Biochemist: A tryptophan on a strand, with a tyrosine on either side in the sequence, marks this site. The target is a PilZ domain-containing protein from metagenomes, possibly just one domain of it, and the binder is a 69-residue minibinder.

Target: MGAKKYPRRLRAYTKVAANGTGIVRSDLIQRGQVLACQSIGFRNRTGARGNLELYIEETGTLTFIADQTTPLANRWYWYPYAQHIKEGERIEAQQASCLADDELDLHVIGYVTFGVEEVTT

Starting binder: SDPNKLYSREDMAELFDKLAKQRGIFLSPQELEEAVDIFFRIALESDEGMSFYEMLVEALEELVEKRNQ

The predicted pose of the binder on its target:
Amino acid sequence: MGAKKYPRRLRAYTKVAANGTGIVRSDLIQRGQVLACQSIGFRNRTGARGNLELYIEETGTLTFIADQTTPLANRWYWYPYAQHIKEGERIEAQQASCLADDELDLHVIGYVTFGVEEVTT
Amino acid sequence: SDPNKLYSREDMAELFDKLAKQRGIFLSPQELEEAVDIFFRIALESDEGMSFYEMLVEALEELVEKRNQ
């Protein structure tokens, strides 16, 4: 049979601990799963800060996806393109020049598939 | 279309205007803002796995349905 797709939403929140780069991360993709991200949203509830950057994160290694250089307070910003991430990876958003107690939201929308359905050579 | 861009509300309003015009529909500025609000409700509250485009289309269709009531 073809691979089954299961709707998946990853919701993450953080309160920034200190002035500086604010970071919010989704949960890691679980063993045996691939997440086909269909859209990714970010919001700083608290303030208009510096550049917002979106990454795939794996064990401290960051792969850049997108940015917004002038984000406004309490506004959602969306990445509209599909992005695949595998087990051990997660979505990470960073925002420059956050203040302590800033509240960051990350919302990842997509599908999960199970197993290694196909090894492409 | 910028593959490295995060879209603002204003960018989304522009997408709604384009989408509506392709369907022969004119939206006022107030209606564009309402469409963006419907999009956010769908994006943040739905349990469905939807693409960005699918959410745009659903939000537009909901707005048009309300407009006709």

Structural biologist: That tryptophan is the target's W78, which meets both the binder's opening loop and its second helix. All structures and binding effects here are computed estimates that no experiment has checked.

Biochemist: What does A43→L do in the binder's second helix?

Structural biologist: It is expected to reduce affinity. A43 rests against the target's W78, and its backbone hydrogen-bonds to the target's R9 and H107. The mutant has no reliable pose, perhaps because leucine needs more room than this close approach allows.

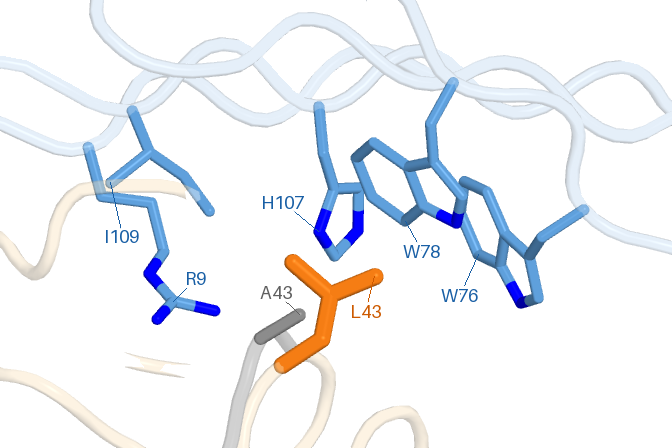
A43→L near the target's R9, W78 and H107, with the old side chain gray, the new one orange and target residues blue. Throughout, dashed lines are the polar contacts of just the one model drawn; the discussion ignores those that don't recur across predictions.

Biochemist: And S8→W in the opening loop?

Structural biologist: That mutant is predicted to bind more weakly. The small serine lies against the target's Y77. With tryptophan the binder cannot be placed confidently, so the large ring may not fit.

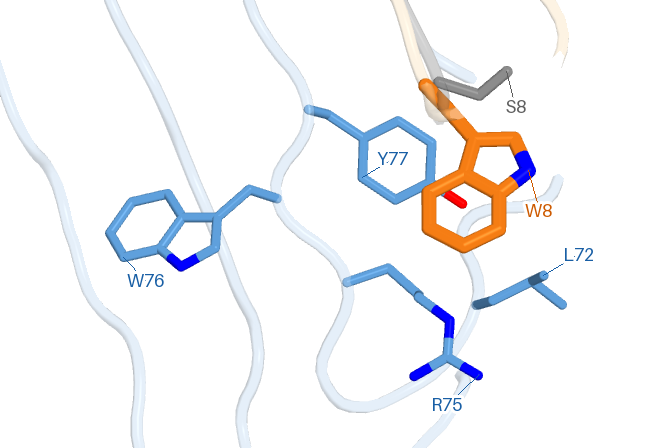
S8→W beside the target's R75, W76 and Y77.

Biochemist: What about L44→R in the second helix?

Structural biologist: It is expected to hurt. L44 contacts the target's W76, W78 and H107. Arginine brings a charge to that aromatic surface, which plausibly explains why no convincing complex emerges.

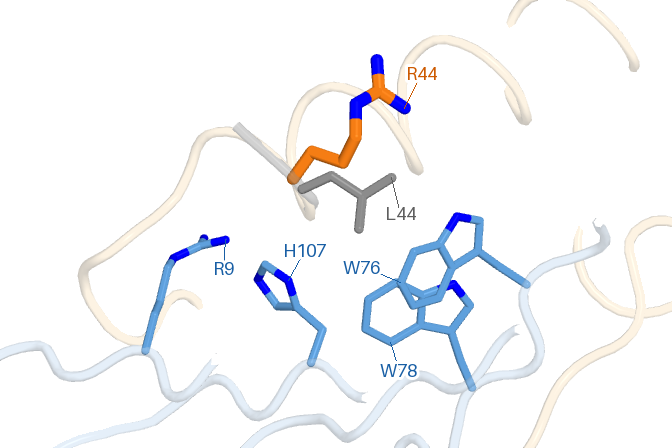
L44→R laid onto the earlier pose, with the target's R9, W76, W78 and H107.

Biochemist: How does L6→D fare in the opening loop?

Structural biologist: It is predicted to be strongly deleterious. L6 nestles among the target's L52, A66, D67, Q68, W78 and Y79, and pairs backbones with D67. The mutant's pose is uncertain, but burying a carboxylate among largely nonpolar neighbors is probably costly.

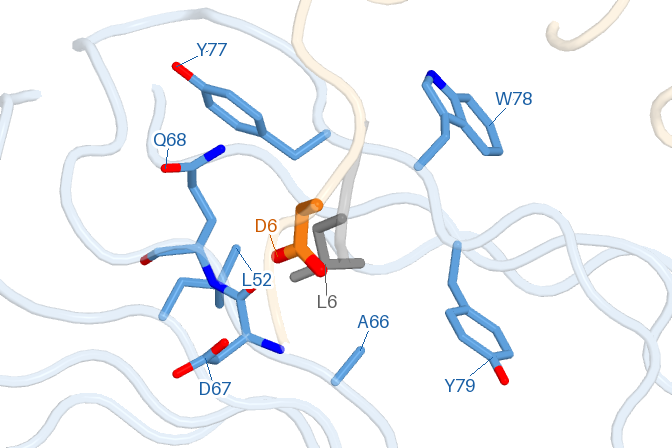
L6→D laid onto the earlier pose, among the target's L52, D67, W78 and Y79.

Biochemist: E48→Y, in the loop after the second helix?

Structural biologist: This is expected to be a weaker binder, with no dependable pose. E48 hydrogen-bonds to the target's R9 only through its backbone, so the contacts don't explain the loss.

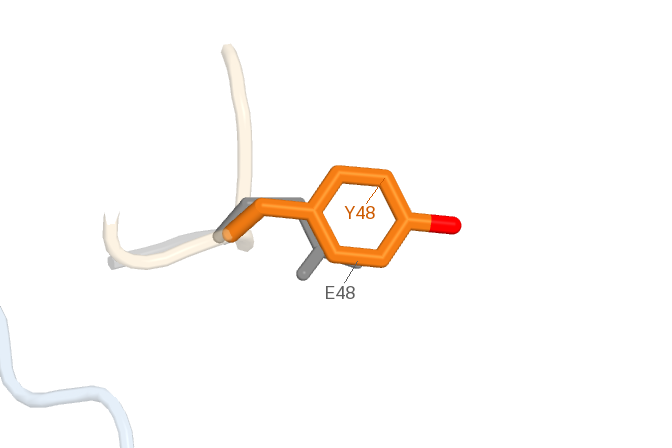
E48→Y, with no target residue close enough to draw.

Biochemist: And S46→Y in the same loop?

Structural biologist: The change is expected to reduce affinity. S46 also offers its backbone to the target's R9. Tyrosine leaves the binding mode unresolved, possibly by disturbing the loop's shape.

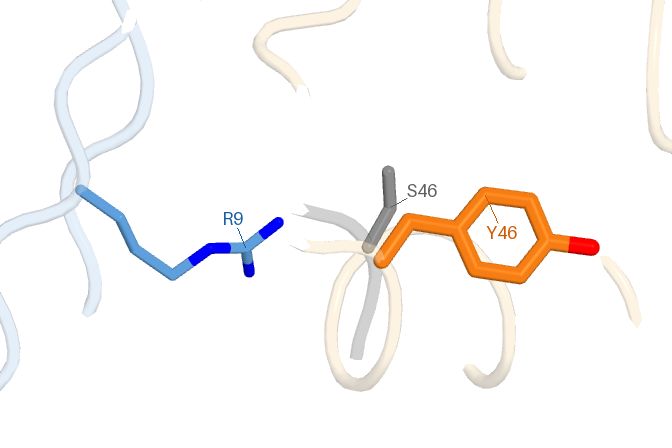
S46→Y beside the target's R9.

Biochemist: What happens with D2→E/L6→I/F40→M together?

Structural biologist: The combination is predicted to be neutral. E2 gains a backbone hydrogen bond to the target's Y81. I6 adds the target's L54 and Y77 to its neighbors but loses the backbone pairing with D67, while M40 touches W76 and W78 as phenylalanine did. The binder's N4 and G49 also lose contacts, so gains and losses may cancel. The starting design remains the running best.

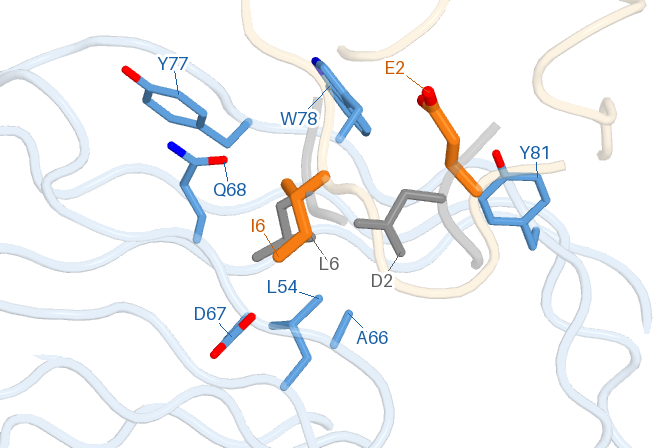
L6→I and D2→E with the target's L54, D67, Y77, W78 and Y81.

Biochemist: And F40→W/I42→M/D47→S?

Structural biologist: That mutant is predicted to bind far more weakly. F40 sits against the target's W76 and W78, whereas I42 and D47 only graze the region around its R9. Crowding at position 40 is conceivable, but without a trustworthy pose or separate changes, none can be blamed.

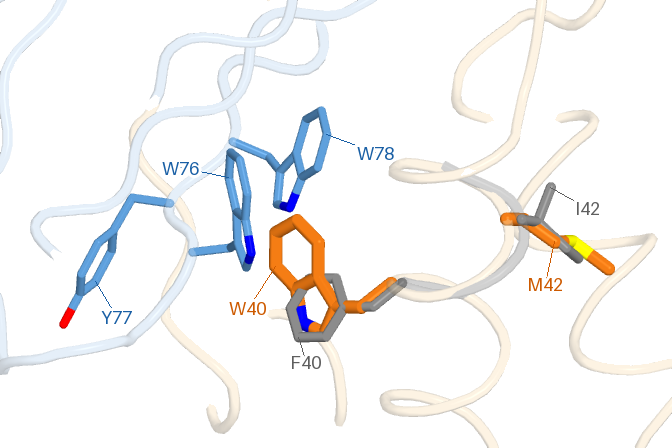
F40→W and I42→M laid onto the earlier pose, with the target's W76, Y77 and W78.

Biochemist: What about P3→A near the binder's N-terminus?

Structural biologist: It is expected to leave affinity about the same. Either residue makes a backbone hydrogen bond to the target's Y79, so the proline ring seems dispensable.

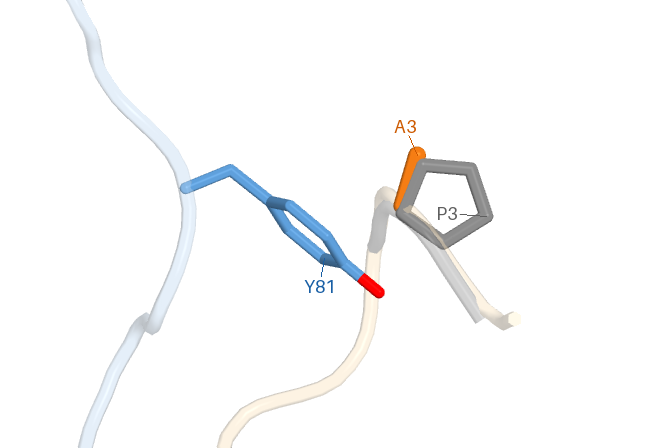
P3→A near the target's Y81.

Biochemist: Back at position 46, what does S46→W do?

Structural biologist: It is expected to hurt. As with tyrosine, no firm pose remains to preserve the backbone bond to the target's R9. Together the two suggest that this loop position accommodates large rings poorly.

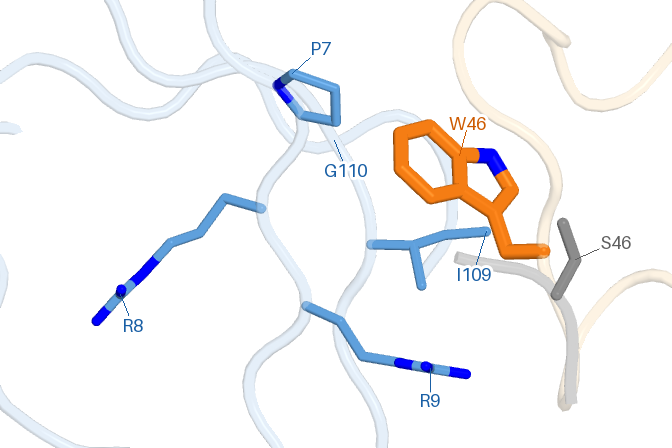
S46→W near the target's P7, R9 and I109.

Biochemist: And F40→D in the second helix?

Structural biologist: It is expected to enhance affinity greatly, and it becomes the running best. Phenylalanine simply leaned on the target's W76 and W78. Aspartate keeps the W76 contact and hydrogen-bonds to W78, whose indole NH is a natural partner for a carboxylate. That specific bond may be worth more than nonpolar bulk. Nearby, the binder's L44 leaves W78 and gains a backbone bond to the target's R9, while E48 loses its own.

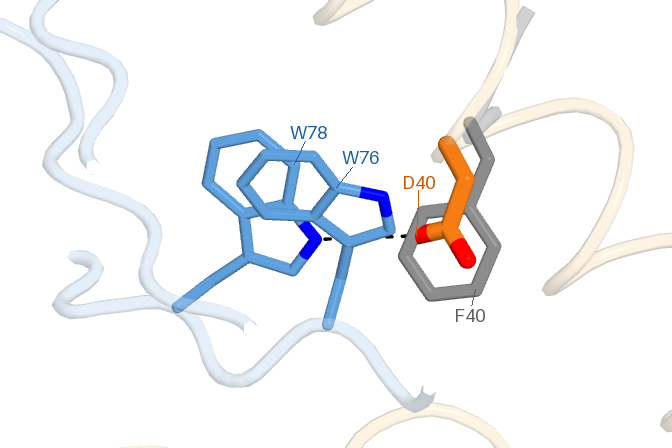
F40→D with the target's W76 and W78.

Biochemist: With D40 in place, how does L6→A fare?

Structural biologist: It is predicted to be neutral, so L6 stays. Alanine gives up leucine's packing but keeps the backbone bonds to the target's D67 and Q68, and the binder's L44 regains W78. Aspartate's earlier problem may therefore have been charge more than size, although the background differed.

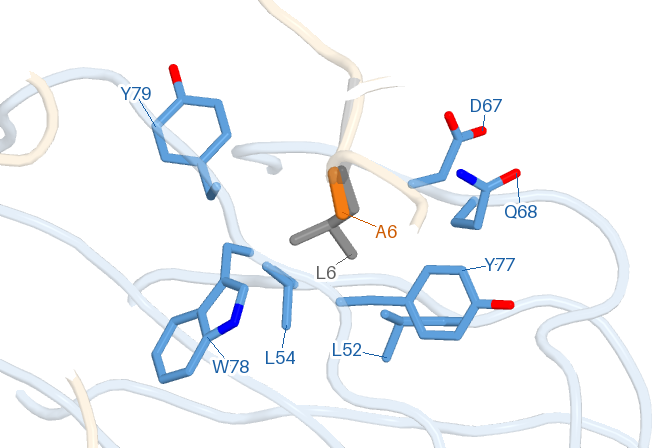
L6→A among the target's L52, L54, D67, Q68 and W78.

Biochemist: And its neighbor, Y7→N?

Structural biologist: Little change in affinity is expected, and it is not kept. Asparagine loses the hydrogen bond to the target's Y81 but retains the backbone pairing with W78 and the contact with P80. The binder's K5 also settles against the target's D67.

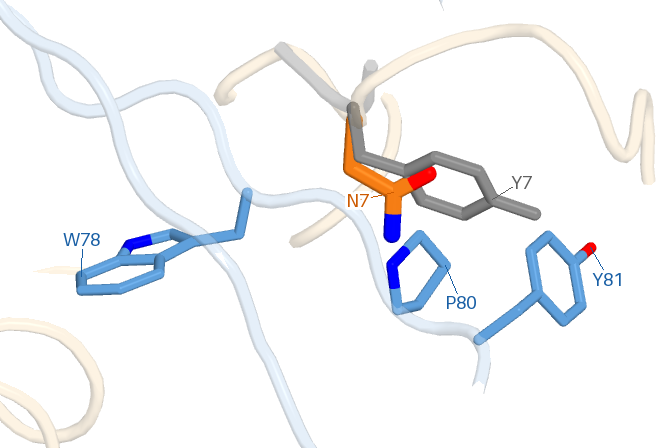
Y7→N with the target's W78, P80 and Y81.

Biochemist: What of F39→V/L44→A/F52→V, across the second and third helices?

Structural biologist: This is expected to be a much weaker binder. V39 no longer reaches the target's W78, and A44 loses its packing on W76 and H107, though V52 still touches P80. The binder's M55 also leaves the target's I109. Shrinking these side chains probably strips away nonpolar packing, but their individual shares are unknown.

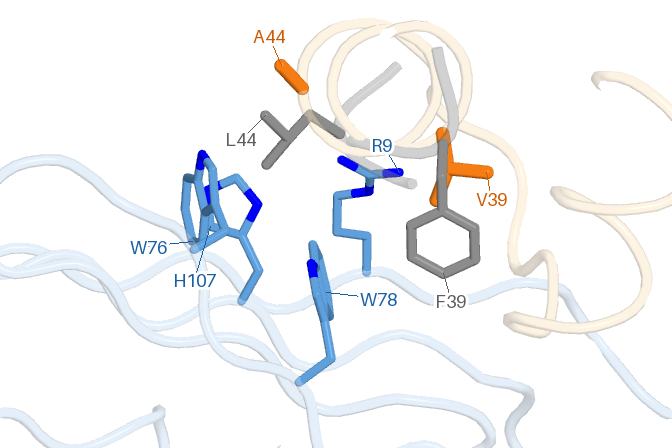
L44→A and F39→V with the target's R9, W76, W78 and H107.

Biochemist: And E45→R/M50→Y/F52→W?

Structural biologist: The set is predicted to be highly deleterious. R45 and Y50 make only glancing contact, like the residues they replace, and W52 adds the target's W78 to the existing P80 contact. Arginine near the target's R9 and R11 could be repelled, but the contacts don't settle the cause.

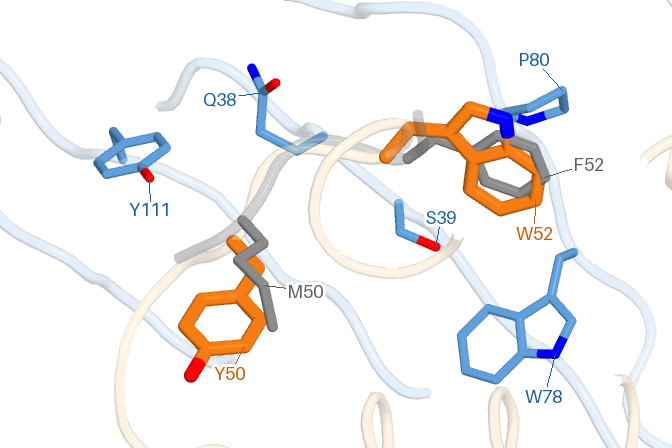
F52→W and M50→Y with the target's Q38, W78, P80 and Y111.

Biochemist: What does F52→M do alone?

Structural biologist: It is expected to hurt badly. Methionine still touches the target's P80, so no lost contact accounts for it. Phenylalanine's flat, rigid ring may fit the proline better or support the binder's own fold.

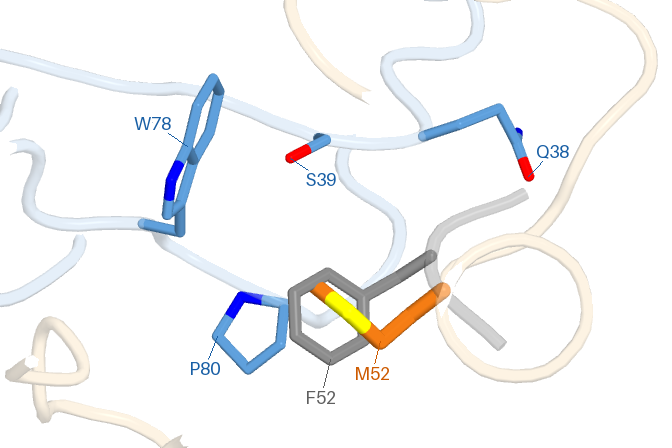
F52→M with the target's Q38, S39, W78 and P80.

Biochemist: How about K5→R/Y7→N/M50→L?

Structural biologist: That mutant is predicted to bind more tightly and becomes the running best. K5 only brushed the target, whereas R5 hydrogen-bonds to its Q68. N7 keeps the backbone pairing with the target's W78 but loses the P80 and Y81 contacts, and L50 remains peripheral. Y7→N alone was predicted to be neutral, which points toward the other changes or the combination, without singling one out.

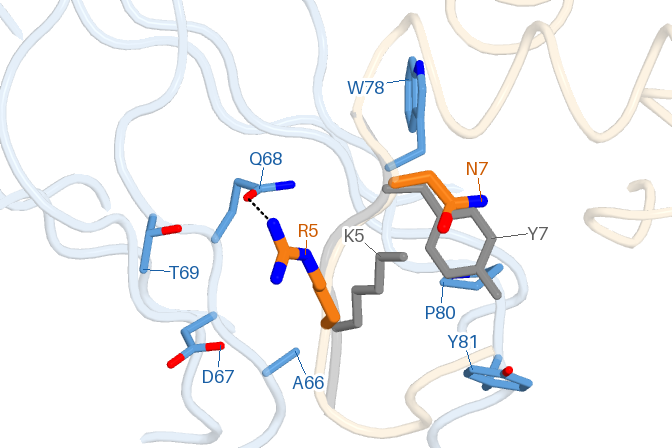
Y7→N and K5→R with the target's D67, Q68, W78, P80 and Y81.

Biochemist: And the binder's own R9, in the first helix, with R9→P?

Structural biologist: It is predicted to be beneficial and is carried forward. The arginine sat against the target's R75, placing like charges together. Proline keeps that contact and adds the target's Y77. Relief of repulsion is a likely reason, and proline is often comfortable at the start of a helix.

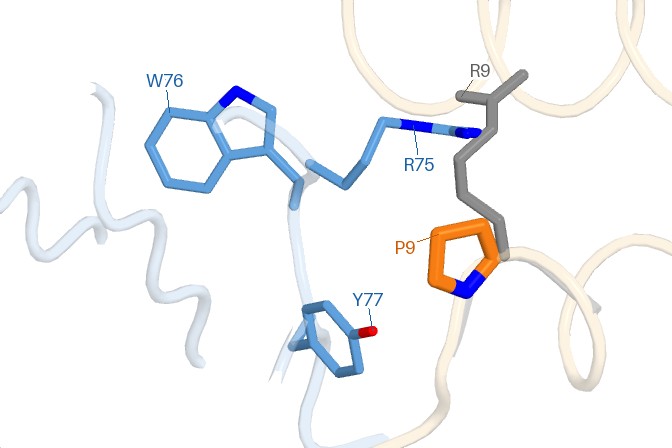
The binder's R9→P with the target's R75, W76 and Y77.

Biochemist: Next door, what does S8→D do?

Structural biologist: It is expected to reduce affinity, so serine stays. Both residues touch the target's Y77, leaving the cause unclear. Given the tryptophan result too, this spot may prefer something small and uncharged.

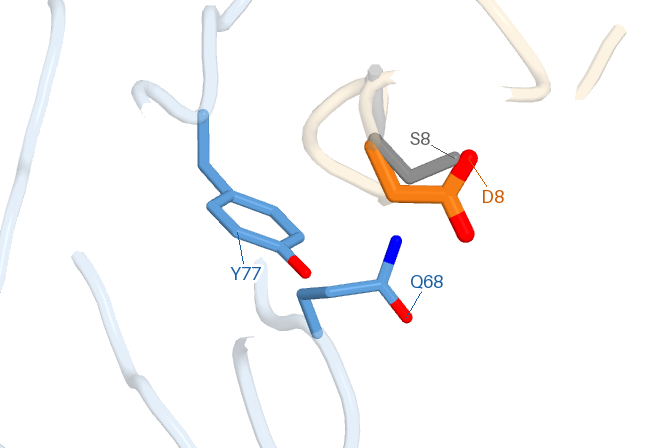
S8→D with the target's Q68 and Y77.

Biochemist: Which design is best overall?

Structural biologist: The one carrying K5→R/Y7→N/R9→P/F40→D/M50→L. It has a confidently modeled interface and is predicted to bind far more tightly than the start.

Final binder: SDPNRLNSPEDMAELFDKLAKQRGIFLSPQELEEAVDIFDRIALESDEGLSFYEMLVEALEELVEKRNQ

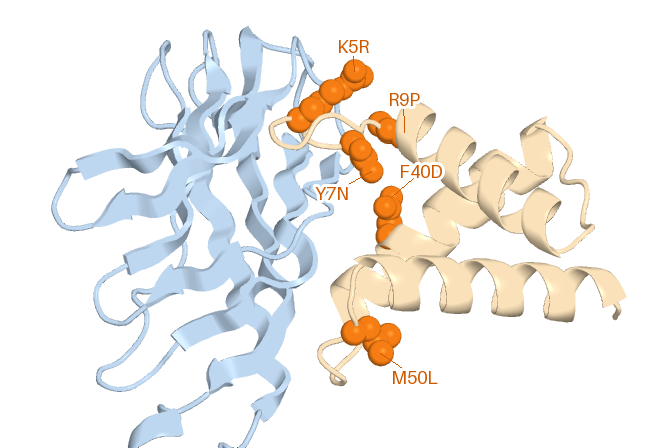
The final complex, with the target pale blue, the binder pale orange and side chains that differ from the start as orange spheres.

Biochemist: So what does this target want from a binder?

Structural biologist: The predictions favor an opening loop whose backbone pairs with the target's D67 and W78, through binder positions 4, 6 and 7. Position 6 suits a nonpolar residue, even a small one, and position 8 suits serine. At position 9 they favor proline over a positive charge facing the target's R75. R5 came with an improvement, but its bond to Q68 is absent from the final model, so its role is uncertain.

Around the target's W76, W78 and H107, they favor a hydrogen-bonding aspartate at binder position 40, a small alanine at 43 and nonpolar packing from F39 and L44. The binder's F52 is best left against the target's P80, with M55 on I109. The target's R9 takes backbone bonds from the binder's E45 and S46 and a salt bridge from D47.

They disfavor aspartate at binder positions 6 and 8, arginine at 44, methionine at 52, and bulky replacements at 8, 43, 46 and 48.